# An antibody Fv against an excisionase-family DNA-binding domain

A phenylalanine ends the target chain, and its ring forms one edge of the binding site. From there the site runs back along a helix of mixed nonpolar and polar side chains to an acidic patch and a loop bearing another phenylalanine. The target is an excisionase-family DNA-binding domain from Eggerthellaceae.

Target sequence: MLSTKEAATRLGVSEPRVRAMLNKHVLEGTKIGRTWAVSEQSVENRMHTRPSAGRPRKDSSTAPAAPSYDIEAARRLYRECRATLSGTFNSAFLDQAESKEEEDFYVAVSTFFLQKRQQELIEQGVF

Starting Fv: VH: QVQLVQSGAEVKKPGASVKVSCKAFGYSFTDFLMHWVRQAPGQGLEWVGWIFPALGITNYAQKFQGRVTMTRDTSISTAYMELSRLRSDDTAVYYCARLSLSAFPSPIWGQGTMVTVSS VL: DIQMTQSPSSVSASVGDRVTIACRASESVNIAFNWYQQRPGKAPQLLIYAYRRLQSGVPSRFSGSGSGTDFTLTINSLQPEDFATYYCQQASIFRATFGGGTKLEIK

The two are predicted to dock like this:
């Protein structure tokens, strides 16, 4: 936590300007009595972004939506890959692939499951 | 560079033992089986066994049970194969190899170690 | 135990010929079916992995095919450097199994 004087020095602005930024929530801080405790991280973020005064970009504070990671969708894909690509591997998958990337995907996924099965059997003493 | 480097040729008398080393470079030694394969002059490839370096667990071909011992030293990424009570038909080139159960990683072979057993 | 039967045991051919080598497994094999070339005095070299995929650096005149228990290595337009012995190999959890080999002799 920084004082308003320390924050002003780091940002190259006046203390009244720091207080204005705190009141407008451009900087984060907690007011304890009549004194501000300014978030160091908020000051560091402000120093690195250096937005134009008085016009923060709402779209810059709203990053492009991160891809929604739907864990249930990912689990379905895992189960389907395991069901289809973890057993005795039929060469038909490689023969019917429509691209080298698709073929490489089938080989990589089946390789992963075979290696896991090998380690499991060795650990169980089945060999 | 990913490679397996084996110890030099050995000449032994019947009844002796031989210990061949195989040092791995450029990959995680403990993650993969290390196979040993031999080839007598003019003959095909004969599987001797494997060691799993992470656990030291071994599996030997029946023909070699009781005569072969496979070990490793993970601190120097080195596998060893010792064959005892040698006889003339043990004369062969002995290879170490990382052979994959899957399509990856690609197999790699050592350069081979000639072991000659003669009176 | 899976047994691997290669045929023929030897073949003589001329530069430019197309050569086919067969390998039969005693039961269905997994994706880890490979072809090796071994030149005299050298360790085996991987040619084909996953029954049909060329190893990096292997000339396109080599190809692999097959399914189930029957597999084929084909060399189109044979070159002098192709004189070698060829082995099929499958890996199981318990061992590596090699075919008996096919010696290719150039006329």
């Amino acid at each position: 936590m920084l004082s308003t004087k320390e924050a002003a020095t780091r940002l190259g602005v006046s203390e009244p300007r720091v207080r204005a930024m705190l009141n407008k929530h451009v900087l984060e801080g907690t007011k304890i009595g009549r004194t501000w405790a300014v978030s160091e991280q908020s000051v560091e973020n402000r120093m690195h972004t250096r937005p134009s005064a008085g016009r923060p970009r709402k779209d810059s504070s709203t990053a492009p939506a991160a891809p929604s990671y739907d864990i249930e969708a990912a689990r379905r894909l895992y189960r389907e890959c395991r069901a289809t690509l973890s057993g005795t591997f039929n060469s038909a998958f490689l023969d019917q692939a429509e691209s080298k990337e698709e073929e490489d995907f089938y080989v990589a996924v089946s390789t992963f499951f075979l290696q896991k099965r090998q380690q499991e059997l060795i650990e169980q003493g089945v060999f | 560079q990913v490679q397996l480097v084996q110890s030099g040729a050995e000449v032994k008398k019947p009844g002796a033992s031989v210990k061949v080393s195989c040092k791995a470079f450029g990959y995680s030694f403990t993650d993969f089986l290390m196979h040993w394969v031999r080839q007598a002059p003019g003959q095909g490839l004969e599987w001797v066994g494997w060691i799993f370096p992470a656990l030291g667990i071994t599996n030997y071909a029946q023909k070699f049970q009781g005569r072969v011992t496979m070990t490793r030293d993970t601190s120097i990424s080195t596998a060893y194969m010792e064959l005892s009570r040698l006889r003339s038909d043990d004369t062969a080139v002995y290879y170490c190899a990382r052979l994959s159960l899957s399509a990856f990683p690609s197999p790699i072979w050592g350069q081979g170690t000639m072991v000659t057993v003669s009176s | 135990d899976i047994q691997m039967t290669q045929s023929p045991s030897s073949v003589s051919a001329s530069v430019g010929d197309r050569v086919t080598i067969a390998c039969r497994a005693s039961e269905s094999v997994n994706i880890a079916f490979n072809w090796y070339q071994q030149r005299p005095g050298k360790a085996p070299q991987l040619l084909i992995y996953a029954y049909r995929r060329l190893q990096s650096g292997v000339p396109s005149r080599f190809s692999g095919s097959g399914s189930g228990t029957d597999f084929t290595l084909t060399i189109n337009s044979l070159q002098p450097e192709d004189f070698a012995t060829y082995y099929c190999q499958q890996a199981s959890i318990f061992r590596a199994t090699f075919g008996g080999g096919t010696k290719l002799e150039i006329k």

All structures and binding outcomes here are computational predictions, not measurements. Binder residues carry the prefix VH or VL, and unprefixed residues belong to the target. Numbering is sequential along each chain and follows no antibody scheme. Each trial is compared with the working design, the best variant up to that point.

## Trial 1: VH F104Y

VH F104, in CDR-H3, hydrogen-bonds to Q115 through its backbone. With tyrosine here, predicted affinity stays about level, and the edit is not kept. The new ring rests against T111, while the backbone bond, which needs no particular side chain, persists.

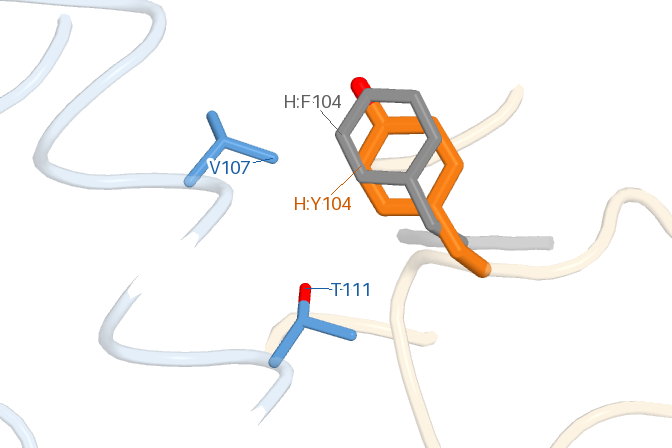
VH F104Y near V107 and T111, with the old side chain gray, the new one orange and target residues blue. These views use one predicted model apiece and draw its polar contacts as dashes; the discussion ignores those that don't recur across predictions.

## Trial 2: VL Y51F

In CDR-L2, VL Y51 lies against S91 and L94. The phenylalanine variant is predicted to bind more tightly and becomes the working design. Its ring meets F89 and S91, and contacts appear elsewhere: VL N30 with L114, VL I31 with S110, and VH L33 with I122. Losing the hydroxyl probably lets the ring settle against nonpolar F89.

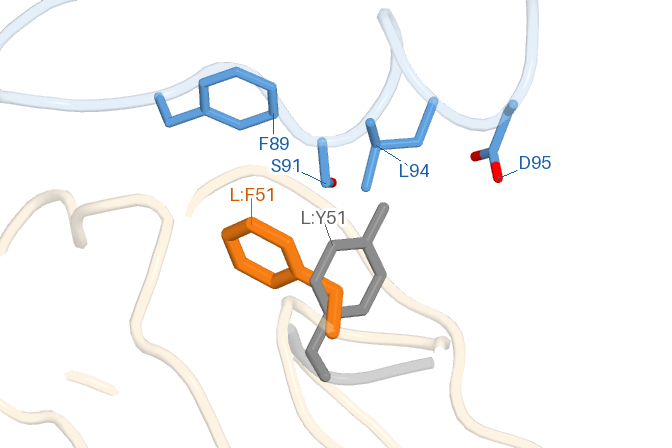
VL Y51F with F89, S91, L94 and D95.

## Trial 3: VL I93V

VL I93, in CDR-L3, sits among L114, R117, Q118 and L121, with a backbone hydrogen bond to Q118. Trimming it to valine is expected to help, and the edit is carried forward. Valine keeps these contacts except L114 in this model, and VH L33 leaves I122. No added contact explains the gain; the smaller branched side chain may simply fit the helix more comfortably.

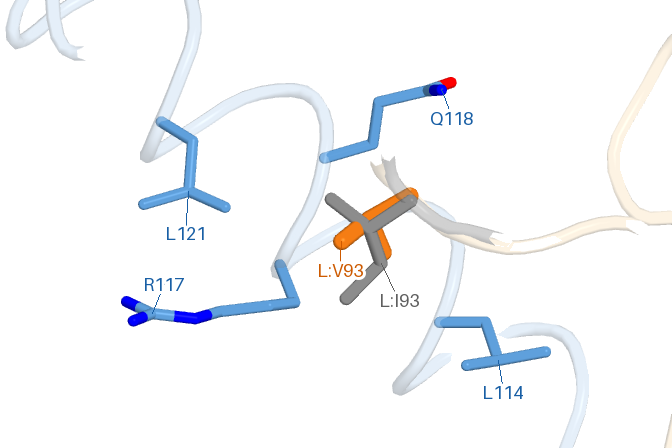
VL I93V among L114, R117, Q118 and L121.

## Trial 4: VL R52Y

VL R52, in CDR-L2, leans on L94, hydrogen-bonds to its backbone and forms a salt bridge with D95. Predicted affinity falls sharply with tyrosine, so arginine stays. The ring touches L94 and D95, with hydrogen bonds to their backbones and to E103, while VL I31 loses L114. Neutral hydrogen bonds are apparently a poor substitute for positive charge in this acidic patch.

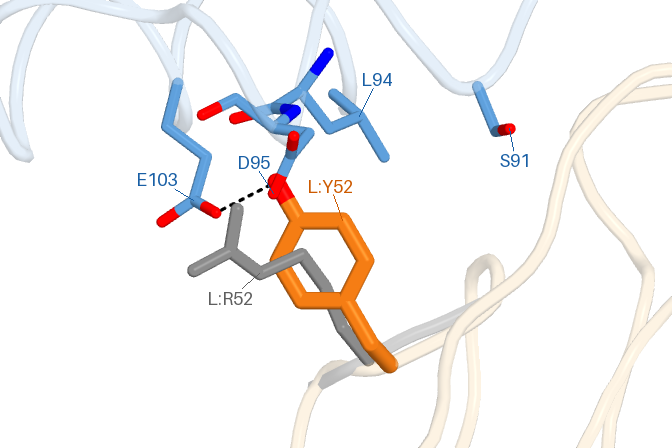
VL R52Y beside S91, L94, D95 and E103.

## Trial 5: VL F51A

Alanine removes the ring that VL F51 places against F89 and S91. The variant is predicted to bind far more weakly and is dropped. Its placement on the target is too uncertain to read contacts from, but the loss of nonpolar packing is a likely cause.

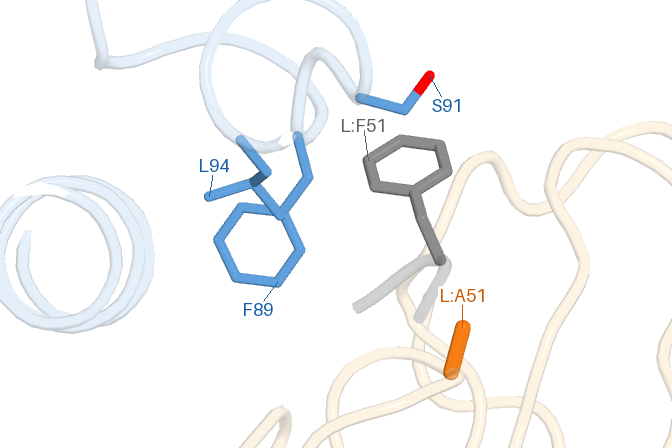
VL F51A with F89, S91 and L94.

## Trial 6: VL F94S

VL F94, in CDR-L3, contacts L121 and the terminal F127. Serine is predicted to boost binding and joins the working design. It touches only F127, so the contacts do not account for the improvement. Perhaps the large ring crowds this end of the site.

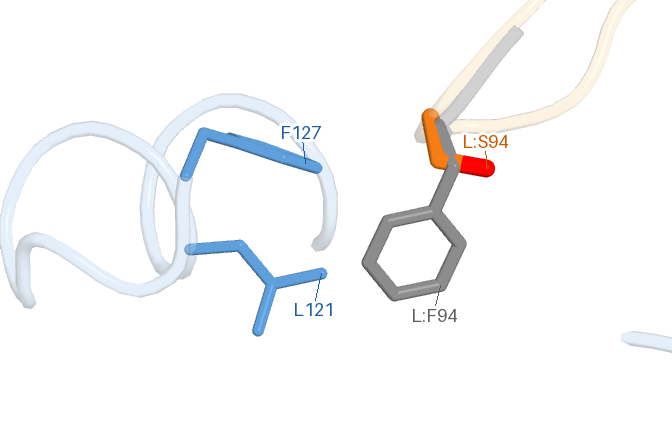
VL F94S next to L121 and F127.

## Trial 7: VH L33S

VH L33, in CDR-H1, only grazes Q118 and I122. A change to serine is expected to hurt, and leucine is retained. Serine makes no lasting contact with the target, and VL R53 comes away from V107. Even light nonpolar cover over the helix seems useful.

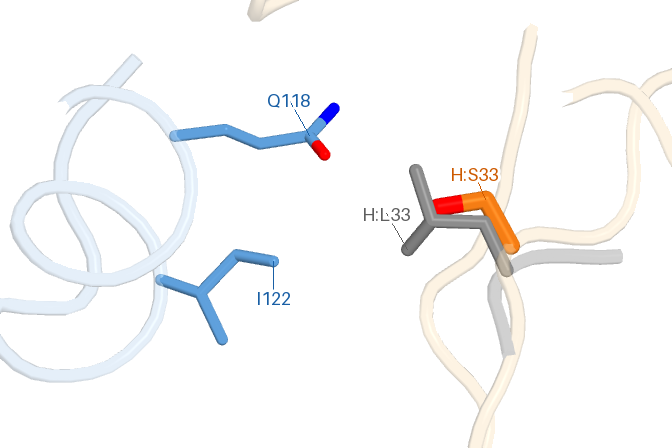
VH L33S near Q118 and I122.

## Trial 8: VL N30G

VL N30, in CDR-L1, rests on L114. Glycine is predicted to diminish binding greatly and is set aside. It merely brushes G87 and F89, although VH S102 gains contact with T111 and a hydrogen bond to Q115. The cost may come from uncovering L114 and making the CDR more flexible.

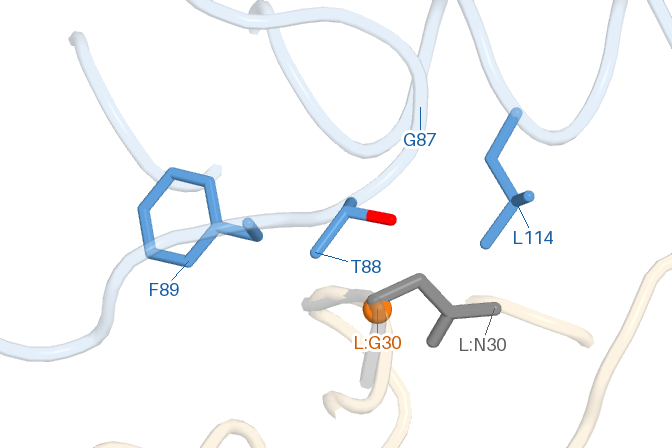
VL N30G with G87, T88, F89 and L114.

## Trial 9: VH W50Y

The indole of VH W50, in CDR-H2, spans I122 and F127. With tyrosine, predicted affinity falls steeply, and tryptophan remains. The smaller ring reaches F127 but not I122, suggesting that this position needs enough breadth to cover both.

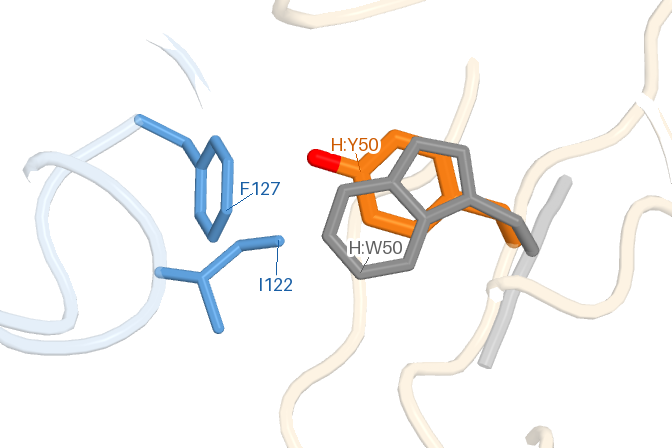
VH W50Y beside I122 and F127.

## Trial 10: VL R52K

In the current model, VL R52 pairs with both D95 and E103, besides touching L94 and bonding to its backbone. Lysine leaves predicted binding essentially unchanged, so the working design keeps arginine. All those interactions survive. Set beside the tyrosine result, this suggests that a positive charge on a long, flexible side chain matters more than the guanidinium group itself.

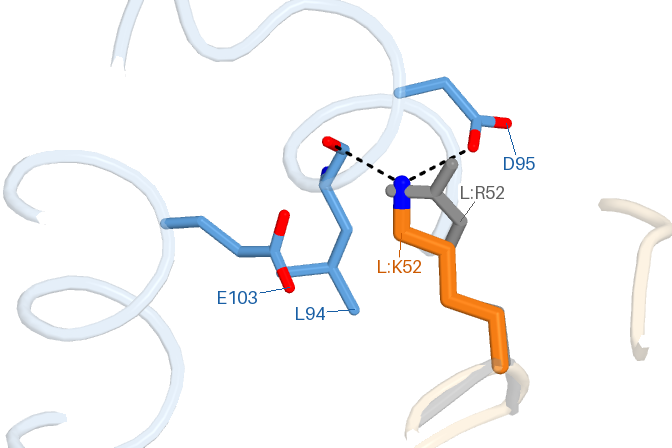
VL R52K with L94, D95 and E103, the old binder overlaid on the new pose.

## Trial 11: VL A50L

VL A50, in CDR-L2, sets its methyl group against V107. Leucine is expected to hurt badly and is not adopted. Despite its size, it makes only glancing contact with L94 and V107, while VH S102 again picks up T111 and Q115. There is probably too little room to seat a larger side chain.

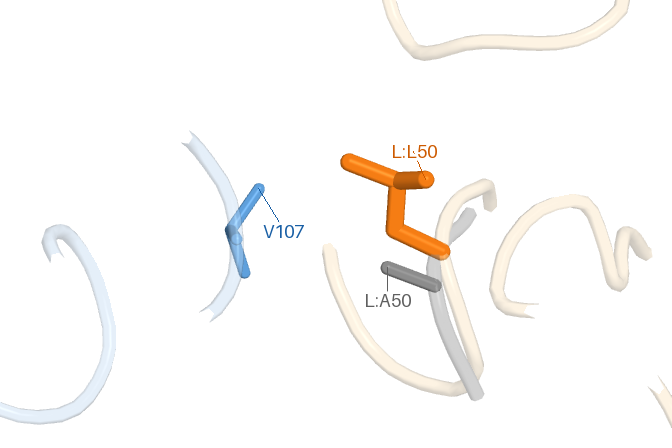
VL A50L next to V107.

## Trial 12: VH L55I

VH L55, in CDR-H2, lies just within reach of I122. The isoleucine variant is predicted to bind about as tightly, and the working design stands. Contact with I122 remains faint, as one might expect of a peripheral position where branching matters little.

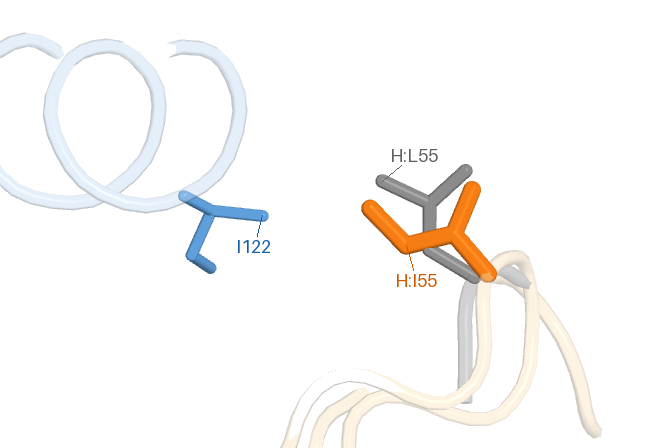
VH L55I near I122.

## Trial 13: VL I31L

VL I31, in CDR-L1, nestles among F89, V107, S110 and L114. Swapping it for leucine is predicted to diminish binding severely, so isoleucine stays. Leucine holds the other contacts but loses L114, and VL A50 parts from V107; new CDR-H3 contacts with T111 and Q115 do not compensate. As the side chains are isomers, shape is the likely issue.

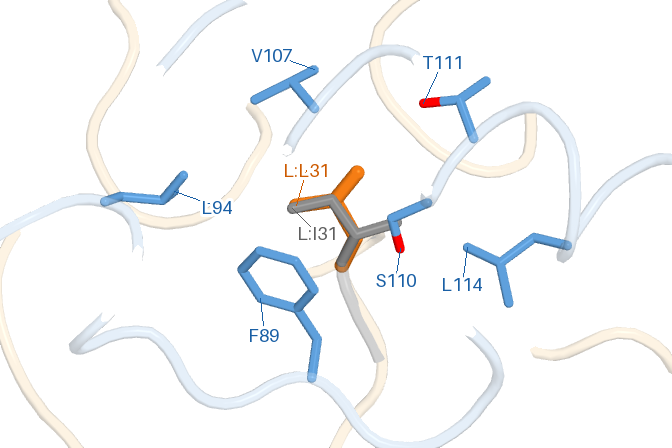
VL I31L among F89, V107, S110 and L114.

## Trial 14: VL N30W

This edit puts tryptophan where VL N30 meets L114. Predicted affinity falls a long way, and the variant is discarded. The indole touches G87, T88, L114 and R117, but VL I31 and VL R53 lose V107, and VL V93 loses its packing against Q118. The bulk may wedge the light chain out of position. Together with glycine, it points to a preference for moderate size.

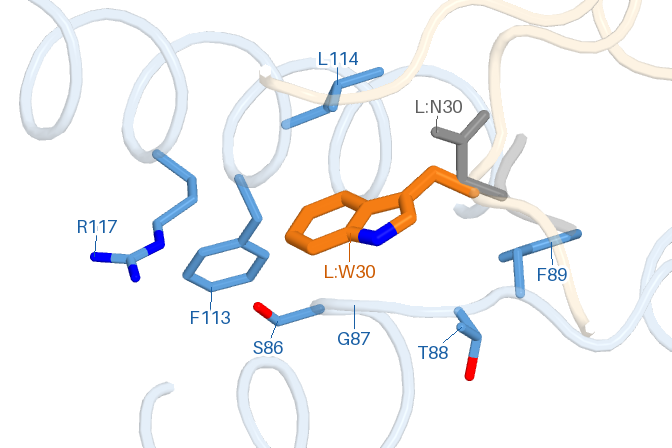
VL N30W with G87, T88, L114 and R117.

## Trial 15: VL V29Y

VL V29, in CDR-L1, shares a main-chain hydrogen bond with F89. With tyrosine, the Fv is predicted to bind much more weakly, and valine is kept. The hydrogen bond remains, so the contacts offer no explanation. A large ring might disturb the CDR's own packing.

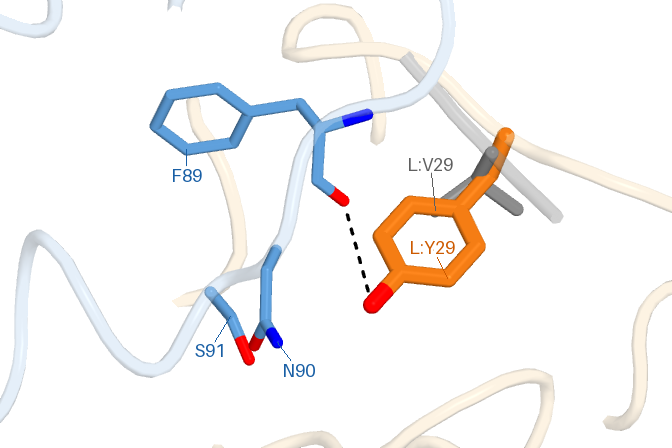
VL V29Y beside F89, N90 and S91.

## Trial 16: VH S102D

VH S102, in CDR-H3, skims T111 and Q115. Aspartate is expected to hurt and is not carried forward. It does press against T111 and hydrogen-bond to Q115, but those gains may not repay the cost of stripping water from a carboxylate with only neutral partners.

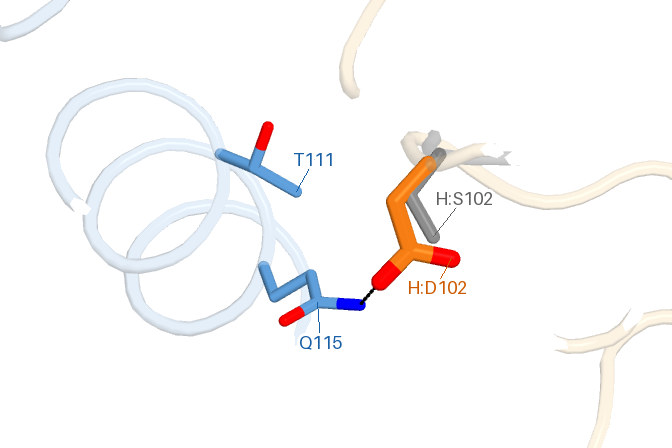
VH S102D near T111 and Q115.

## Trial 17: VL F51Q

Glutamine replaces the ring of VL F51, which lies on F89 and S91. This variant is predicted to bind more weakly, so phenylalanine remains. The amide hydrogen-bonds to S91 but gives up F89, and framework residue VL G66 loses its backbone bond to S91. Across the variants at this position, a large and wholly nonpolar ring appears to suit best, with glutamine perhaps filling some of the space that alanine leaves empty.

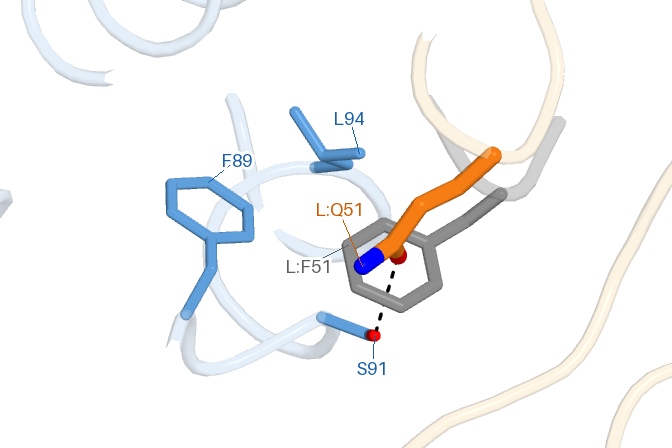
VL F51Q with F89, S91 and L94.

## The final design: VL Y51F/I93V/F94S

The best design of the series carries VL Y51F/I93V/F94S and an unchanged VH. It is predicted to bind far more tightly than the starting Fv, and its interface is modelled with confidence.

Final Fv: VH: QVQLVQSGAEVKKPGASVKVSCKAFGYSFTDFLMHWVRQAPGQGLEWVGWIFPALGITNYAQKFQGRVTMTRDTSISTAYMELSRLRSDDTAVYYCARLSLSAFPSPIWGQGTMVTVSS VL: DIQMTQSPSSVSASVGDRVTIACRASESVNIAFNWYQQRPGKAPQLLIYAFRRLQSGVPSRFSGSGSGTDFTLTINSLQPEDFATYYCQQASVSRATFGGGTKLEIK

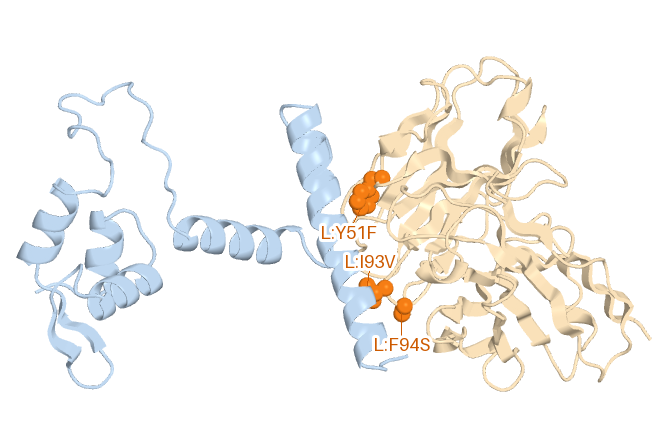
The whole final complex, with the target pale blue, the binder pale orange and the side chains of VL Y51F/I93V/F94S as orange spheres.

## What this target wants from a binder

On the nonpolar surface formed by F89, V107 and L114, the predictions favor closely fitted side chains: isoleucine at VL 31, a small alanine at VL 50 and phenylalanine at VL 51. Alongside, they favor compact valine at VL 29 and mid-sized asparagine at VL 30. The acidic patch is best met by positive charge, with arginine or lysine at VL 52 facing D95 and E103. VL R53 pairs with E103 and D104, though no trial varies it.

Toward the target's C terminus, the predictions favor a broad tryptophan at VH 50 across I122 and F127, leucine at VH 33, and the modest valine and serine at VL 93 and VL 94.

They argue against bulk at VL 29, VL 30 or VL 50, glycine at VL 30, altered branching at VL 31, losing the ring at VL 51 or the charge at VL 52, and aspartate at VH 102. On this surface, extra contacts are a poor guide to predicted affinity, and matching shape and charge appears to count for more.